# Swapping side chains on a minibinder for a minor tail protein

The target is a minor tail protein: MAKEASHRRDVCNYIASKGNTIRAHTADPGTTGASAIGTTPASAPTTWGAAVDGTGPDAGKAVSTGSGVSLSVPPNTVVTHYSISNGSTFLRGEALTNPITVGAGGAVTVDIVPQTKYS

The starting minibinder is: SSAEILEALKKVDKVAKEYGASVEDVLKEAGEAEGDVAKTVVDFLEKVGGKPLSKEAKEAAKEFAEEHKKWSD

Computed backbone of the complex, before any changes:
Amino acid sequence: MAKEASHRRDVCNYIASKGNTIRAHTADPGTTGASAIGTTPASAPTTWGAAVDGTGPDAGKAVSTGSGVSLSVPPNTVVTHYSISNGSTFLRGEALTNPITVGAGGAVTVDIVPQTKYS
Amino acid sequence: SSAEILEALKKVDKVAKEYGASVEDVLKEAGEAEGDVAKTVVDFLEKVGGKPLSKEAKEAAKEFAEEHKKWSD
């Protein structure tokens, strides 16, 4: 049974409010924030939007979308995940839908649009 | 209403932090519960913290479970 939509949105907003620090990772950050990439800057804050009802693959979920953050990723790096922290306190990691490969040609600015989802 | 939901979440969030768990973990346990949500949350927190919940903490879990039930169809 899916939870009632307004409750899903309220809980989603609460979860998002717990932290807004975004970092990029080469692999699943696990429960500790492992595999963080040495980007410039090392992390950036997002501003969470109010949760809305998800659609398509997110049907039945509440979704809060954060403002995009930009991190300069060094060459020869694959970004597979991002993480959300409250400052230095790790909260969770999320896989990118499409990993981003930065080749040998120099650092590339990667834009991450984080999401918080709840169902 | 939003105020009731937030109050319940804040109370259980405080208990979870005291016991070394996150509110996200509590929400996952509650959503996966097969029956008594309050008992499921209490058992989870006692397992993580390695100690029993106080009477006040059990009351917070019960209040959360009651609000959580209202959130479902």

However plausible they seem, all structures and binding effects here are computed, not measured.

## Helix contacts and the binder's C-terminus

Q: The starting design is the first parent sequence. Its Glu24 touches target Ile15 and forms a salt bridge with target Arg92, while its Leu27 rests against target Val11, Ile15 and Tyr118. What does Glu24Lys+Leu27Ala do?

A: Predicted affinity falls, and the binder cannot be placed reliably. Lysine may repel the arginine, and alanine offers less hydrophobic surface, but this round cannot separate those effects.

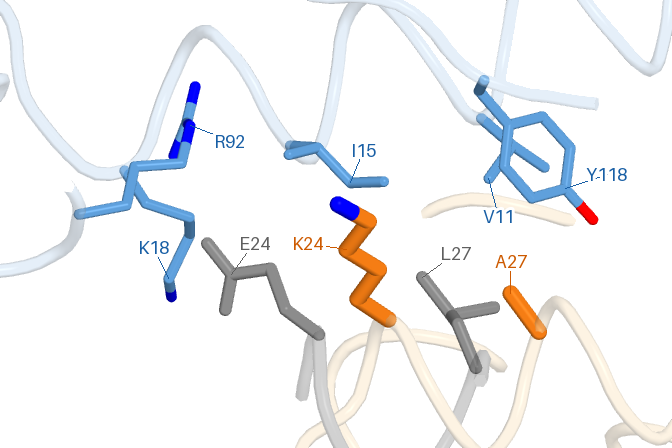
Glu24Lys+Leu27Ala near target Val11, Ile15, Arg92 and Tyr118, with old side chains gray, new ones orange and target residues blue. The close-ups each come from a single predicted structure, whose polar contacts are dashed; some don't hold up in repeat predictions, and the text doesn't count them.

Q: Binder Ile5 leans on target His7, and the binder's last residue, Asp73, grazes target Met1, Ala2 and Glu4. How does Ile5Arg+Asp73Pro fare?

A: The calculation disfavors it, so the parent sequence stays. No dependable complex emerges, though a charged arginine may be a poor substitute for a nonpolar contact.

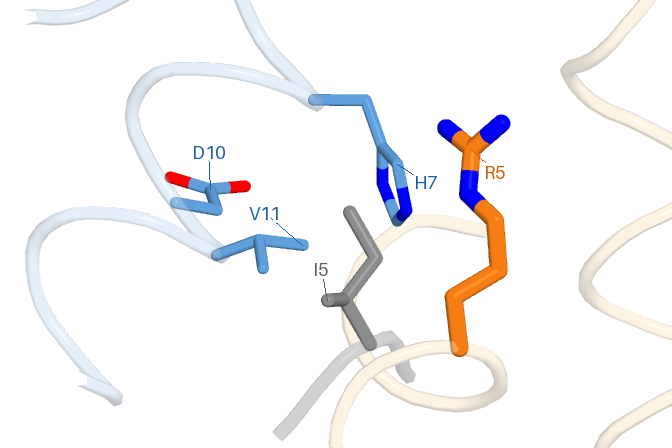
Ile5Arg beside target His7, Asp10 and Val11.

Q: Binder Glu67, in helix 4, has no lasting target contact, and binder Asp73 only skims the target's N-terminus. What about Glu67Phe+Asp73Glu?

A: Predicted binding is essentially unchanged, and neither swap is kept. Neither new residue engages the target steadily, which probably explains the indifference.

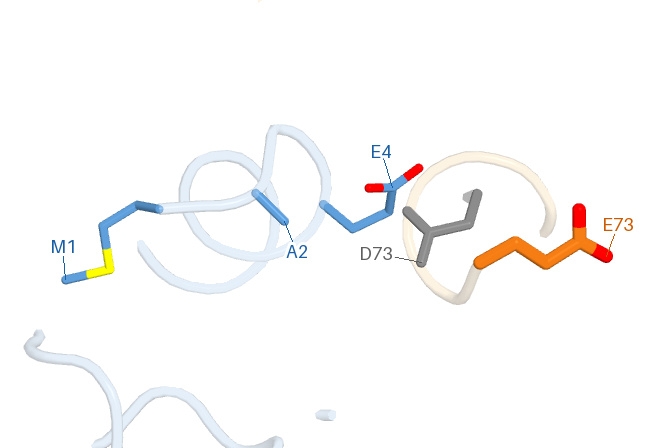
Asp73Glu near target Met1, Ala2 and Glu4.

Q: Binder Val23, in helix 2, sits against target Tyr14. What follows from Val23Met?

A: Predicted binding is reduced, and valine stays. The variant's placement is uncertain, but the longer, more flexible methionine may fit poorly where a compact side chain meets the ring.

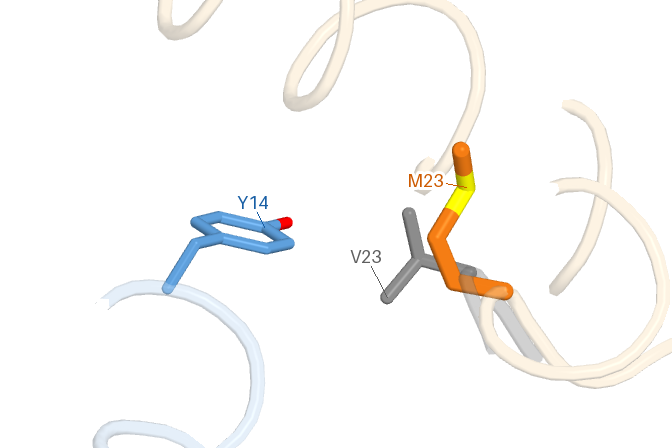
Val23Met next to target Tyr14.

Q: Binder Leu9, in helix 1, contacts target Val11 and Tyr14, while binder Asp73 lies at the fringe. How does Leu9Trp+Asp73Met compare?

A: This pair is disfavored by the calculation and dropped. Tryptophan may be too bulky for the leucine's space, although there is no trustworthy structure to confirm it.

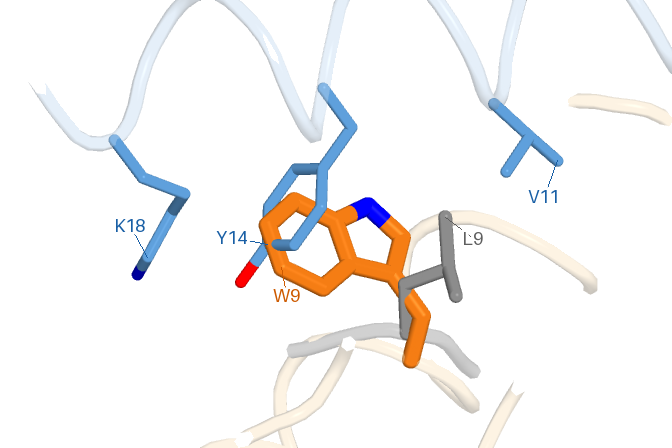
Leu9Trp overlaid on the parent's pose, with target Val11, Tyr14 and Lys18.

Q: Ile5Val trims one carbon from the binder residue touching target His7. What happens?

A: Predicted affinity holds about level, and the parent sequence keeps isoleucine. Valine still reaches the histidine, suggesting that the extra carbon contributes little.

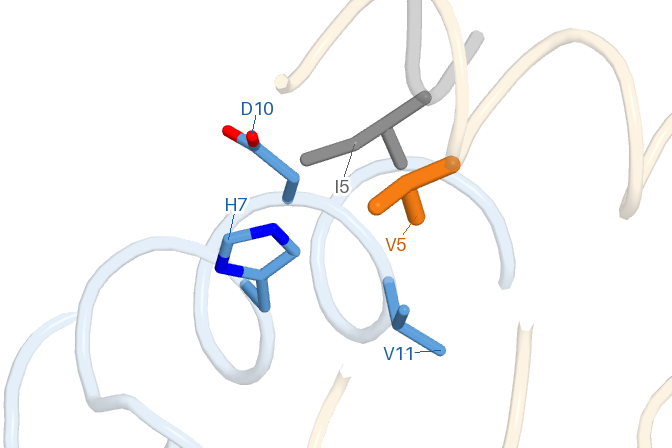
Ile5Val with target His7, Asp10 and Val11.

Q: Binder Trp71, in helix 4, lies against target His7 and Val11, and its backbone hydrogen-bonds to that of target Glu4. What does Trp71Leu do?

A: The swap lowers predicted affinity and is set aside. No clear binding mode remains. Leucine can make the same backbone bond in principle, so the loss of the broad indole ring is the likelier cause.

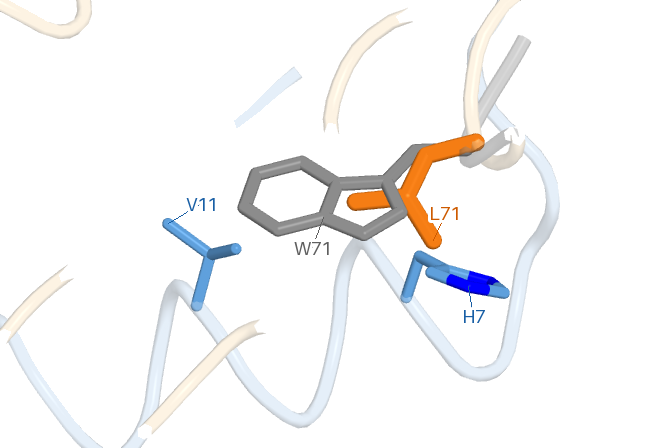
Trp71Leu superposed on the parent's pose, beside target His7 and Val11.

## Around target Tyr14 and Lys18

Q: Binder Asp13 touches and hydrogen-bonds to target Tyr14, and forms a salt bridge with target Lys18. How does Asp13Phe turn out?

A: Predicted binding is reduced, so aspartate remains. The complex is poorly defined, but a phenylalanine side chain can supply neither polar interaction, which plausibly accounts for the decline.

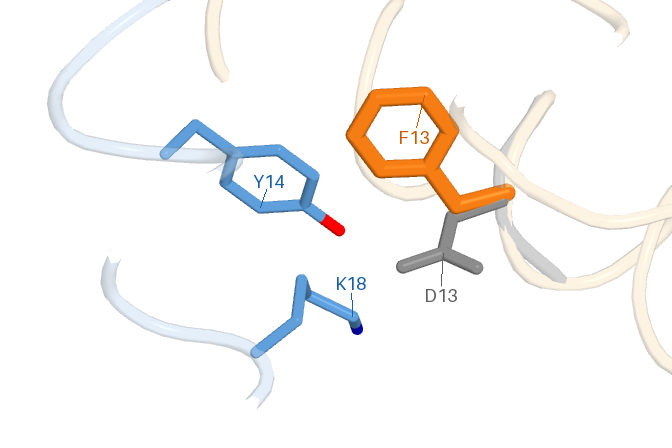
Asp13Phe placed on the parent's pose, with target Tyr14 and Lys18.

Q: Binder Lys17 sits near the like charge of target Lys18, and binder Val23 meets target Tyr14. What comes of Lys17Tyr+Val23Tyr?

A: The calculation disfavors the pair, which is discarded, and yields no reliable arrangement. Crowding at binder position 23 would fit the methionine result and might outweigh any relief of repulsion, but neither tyrosine is tested alone.

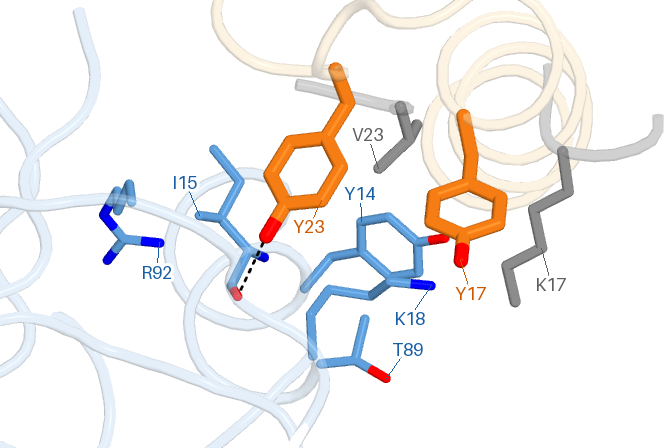
Lys17Tyr+Val23Tyr among target Tyr14, Ile15, Lys18, Thr89 and Arg92.

## The target helix and neighboring strands

Q: Binder Ile5 has target His7 as its only steady partner. What is the effect of Ile5Phe?

A: Predicted affinity rises sharply, and this variant becomes the parent sequence. Phe5 reaches both His7 and Val11 of the target, probably because its flat ring covers surface that isoleucine cannot.

Neighboring contacts shift too. Binder Ser2 gains a hydrogen bond to target His7, and binder Leu6 now meets target Val11. Binder Leu9 and Leu27 lose that valine, and binder Asp13 no longer presses against target Tyr14.

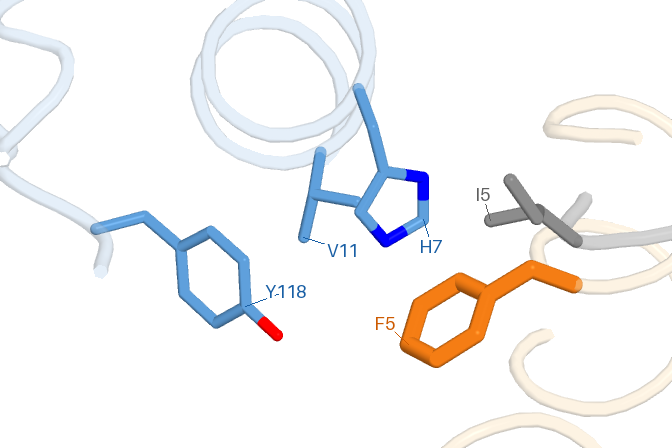
Ile5Phe with target His7, Val11 and Tyr118, the old binder overlaid on the new pose.

Q: Binder Leu6 touches target Val11 and Tyr14, while binder Glu24 lies along target Ile15 and Arg92, pairing with the latter's charge. How does Leu6Arg+Glu24Ser do?

A: Predicted binding is greatly reduced, and both swaps are dropped. Arg6 forms a salt bridge with target Asp10 in place of the leucine's contacts, and Ser24 hardly reaches the glutamate's partners. The new charge pair apparently cannot repay the contacts lost at the two sites.

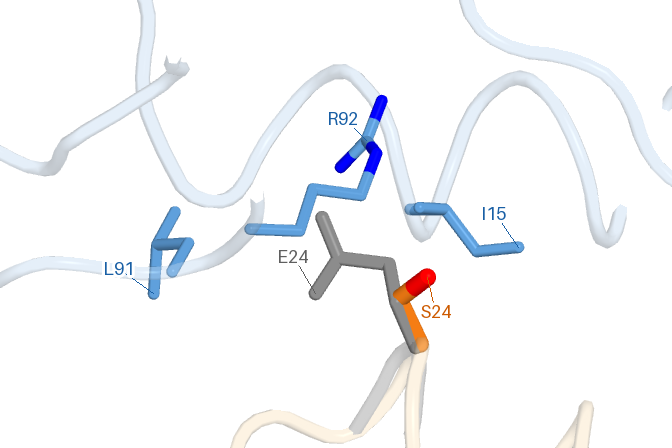
Glu24Ser near target Ile15, Leu91 and Arg92.

Q: Binder Phe5 spans target His7 and Val11. Where does Phe5Gly lead?

A: Predicted affinity falls steeply, so phenylalanine stays. Glycine makes no lasting contact, and the links from binder Ser2 to target His7 and binder Leu6 to target Val11 vanish. This single swap suggests that the ring also helps position its neighbors.

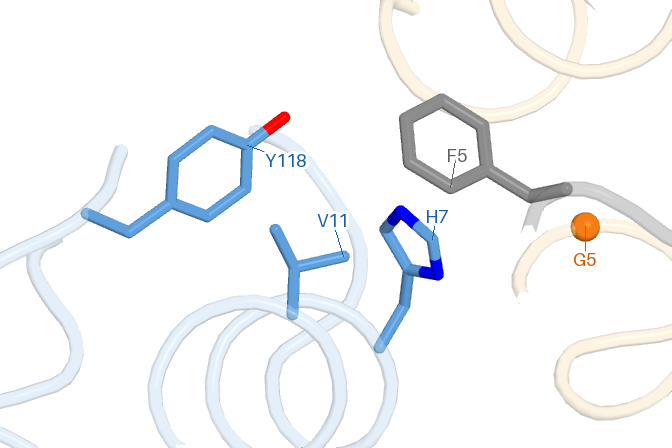
Phe5Gly beside target His7, Val11 and Tyr118.

Q: Binder Leu27 nestles against target Ile15 and Tyr118, and binder Ser72 brushes target Lys3. What about Leu27Val+Ser72Thr?

A: The pair is strongly disfavored by the calculation and is not kept. Val27 retains the tyrosine but loses the isoleucine, and binder Val23 loses target Tyr14. Thr72 is as marginal as the serine was, making valine's shorter reach the likelier cause.

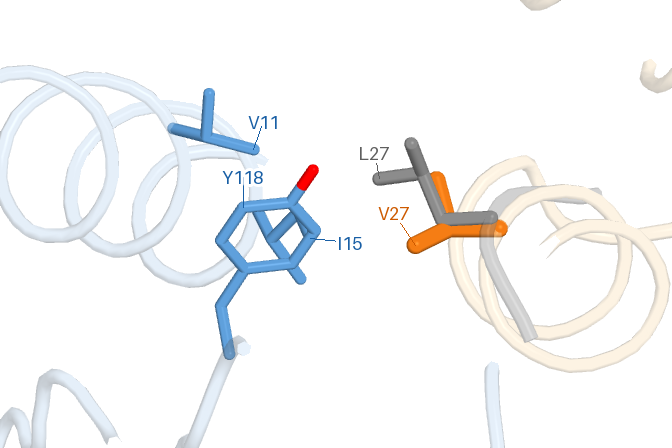
Leu27Val with target Val11, Ile15 and Tyr118.

Q: Leu27His+Asp73Tyr changes that same binder leucine along with binder Asp73, which now skims target Met1 and Ala2. What results?

A: Predicted affinity drops a long way, leaving the parent sequence as it is. No convincing complex is found. Polar histidine may suit the leucine's hydrophobic site badly, though the tyrosine could also contribute.

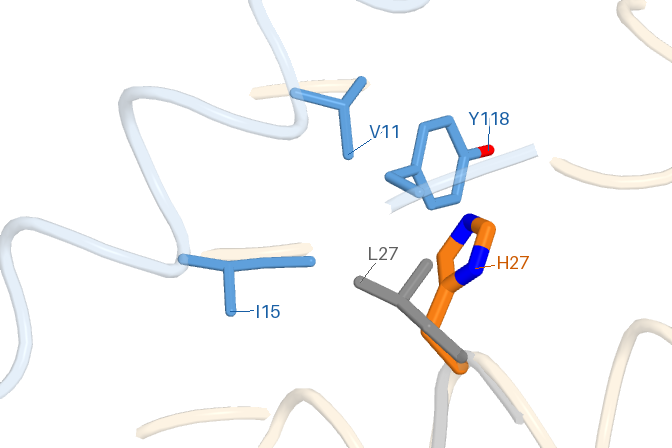
Leu27His near target Val11, Ile15 and Tyr118.

## The target's N-terminus and helix

Q: Binder Phe5 covers target His7 and Val11, while binder Asp73 scarcely meets the target. How does Phe5Ile+Asp73Phe compare?

A: Predicted binding is much reduced, and neither swap is carried forward. Phe73 lies against target Ala2, Lys3 and Glu4, with a backbone hydrogen bond to the alanine, but Ile5 reaches only target His7. New contacts on a terminal loop seem unable to replace the ring at binder position 5.

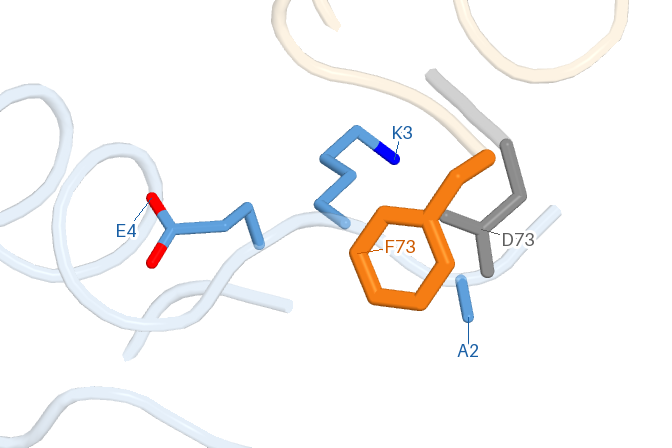
Asp73Phe with target Ala2, Lys3 and Glu4, the old binder superposed on the new pose.

Q: Binder Lys17 is still close to target Lys18, and binder Gly31, in helix 2, has no steady partner. What does Lys17Glu+Gly31Asp bring?

A: Predicted binding is improved, and both swaps enter the parent sequence. Glu17 forms a salt bridge with target Lys18, Asp31 forms one with target Lys3, and binder Asp13 settles against target Tyr14 again. Turning repulsion into attraction and adding a charge pair could both help, but their shares are unknown.

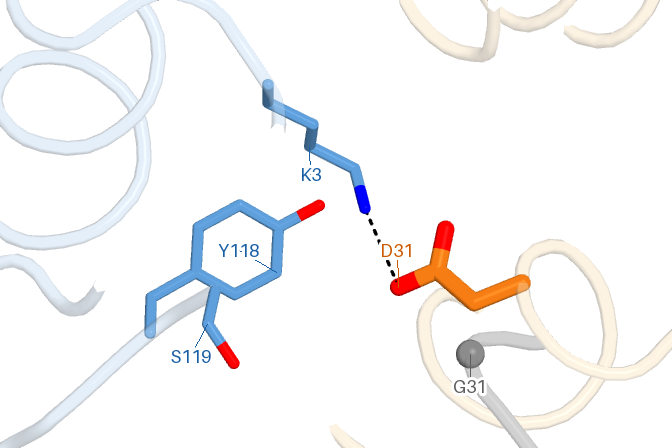
Gly31Asp beside target Lys3, Tyr118 and Ser119.

## Around target Tyr14, Ile15 and Arg92

Q: Binder Glu24 and Leu27 share target Ile15, with the glutamate also bridging to target Arg92 and the leucine touching target Tyr118. How does Glu24Asp+Leu27Ser fare?

A: The calculation heavily disfavors this round's swaps, and they are discarded. Asp24 still touches both partners but loses the salt bridge, while Ser27 only grazes the tyrosine. Lost hydrophobic contact at binder position 27 would fit every other replacement tried there.

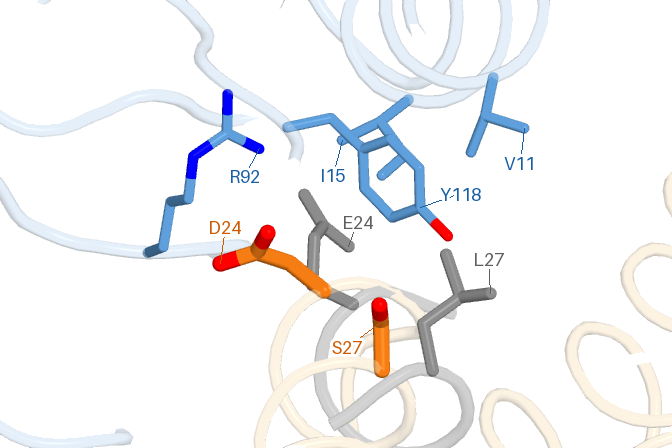
Glu24Asp+Leu27Ser among target Val11, Ile15, Arg92 and Tyr118.

Q: Binder Leu9 rests on target Tyr14, and binder Ser72 now has no stable contact. What happens with Leu9Pro+Ser72Glu?

A: There is a large fall in predicted affinity, so the parent sequence stands. Pro9 loses the tyrosine, and Glu72 merely brushes target Met1 and Lys3. Although binder Trp71 gains contacts, binder Ser2 loses its hydrogen bonds to target His7 and Asp10, and binder Leu6 leaves target Val11. Proline, lacking a backbone hydrogen-bond donor, probably distorts helix 1.

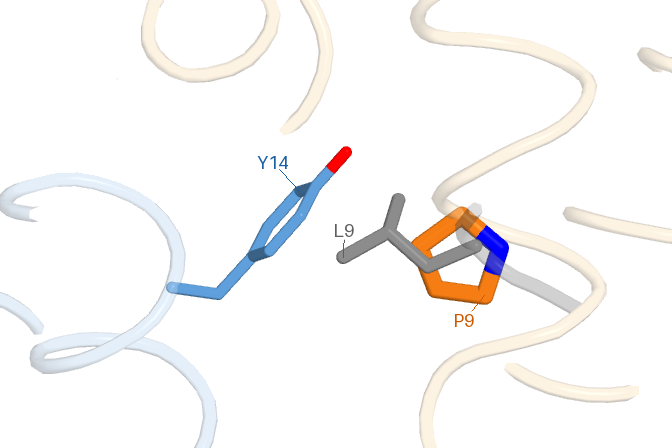
Leu9Pro next to target Tyr14.

Q: Binder Ser22, in a loop, has no regular partner, while binder Glu24 touches target Ile15 and pairs with target Arg92. What does Ser22Thr+Glu24Phe do?

A: It is favored by the calculation, and both swaps are kept. Thr22 reaches target Leu91, and Phe24 lies against target Ile15 and Arg92 without the salt bridge. An aromatic ring can suit both a hydrocarbon side chain and arginine's flat, charged end, though either swap may drive the gain.

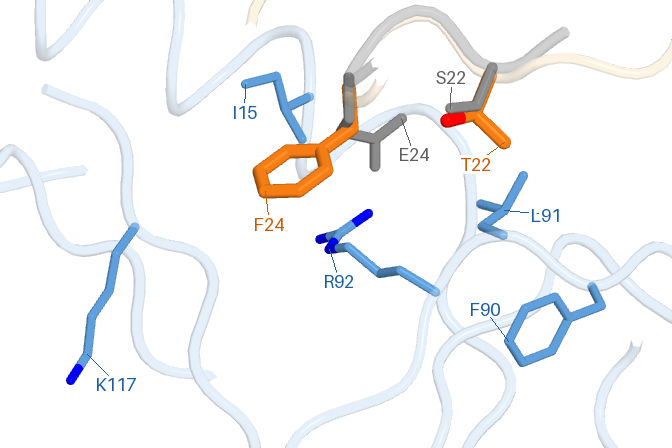
Ser22Thr+Glu24Phe with target Ile15, Phe90, Leu91, Arg92 and Lys117.

## The whole interface

The best design of the series carries Ile5Phe+Lys17Glu+Ser22Thr+Glu24Phe+Gly31Asp, and its predicted binding is greatly improved over the start, with a confidently modelled interface.

Its sequence is: SSAEFLEALKKVDKVAEEYGATVFDVLKEADEAEGDVAKTVVDFLEKVGGKPLSKEAKEAAKEFAEEHKKWSD

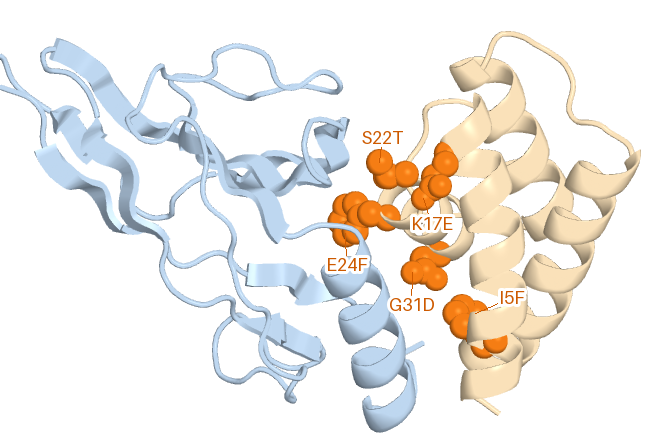
The whole final complex, with the target pale blue, the binder pale orange and side chains that differ from the start as orange spheres.

The predictions favor a hydrophobic binder face over target His7, Val11, Tyr14 and Ile15. The clearest preference is for phenylalanine at binder position 5, supported by leucines at 6, 9 and 27, a compact valine at 23 and tryptophan at 71. Binder Thr22 and Phe24, favored as a pair, cover target Leu91 and Arg92.

Around that face, the calculation prefers acidic side chains opposite the target's lysines: binder Asp13 and Glu17 for Lys18, and binder Asp31 for Lys3. In the final model, binder Asp31 also hydrogen-bonds to target Tyr118, and binder Ser2 to target His7 and Asp10.

The predictions argue against extra bulk at binder position 23 and against giving up Phe5, Asp13 or Trp71. On the weaker evidence of paired swaps, they also discourage shorter or polar residues at 27, tryptophan or proline at 9, and arginine at 5 or 6. No variant altering binder position 67, 72 or 73 raises predicted affinity.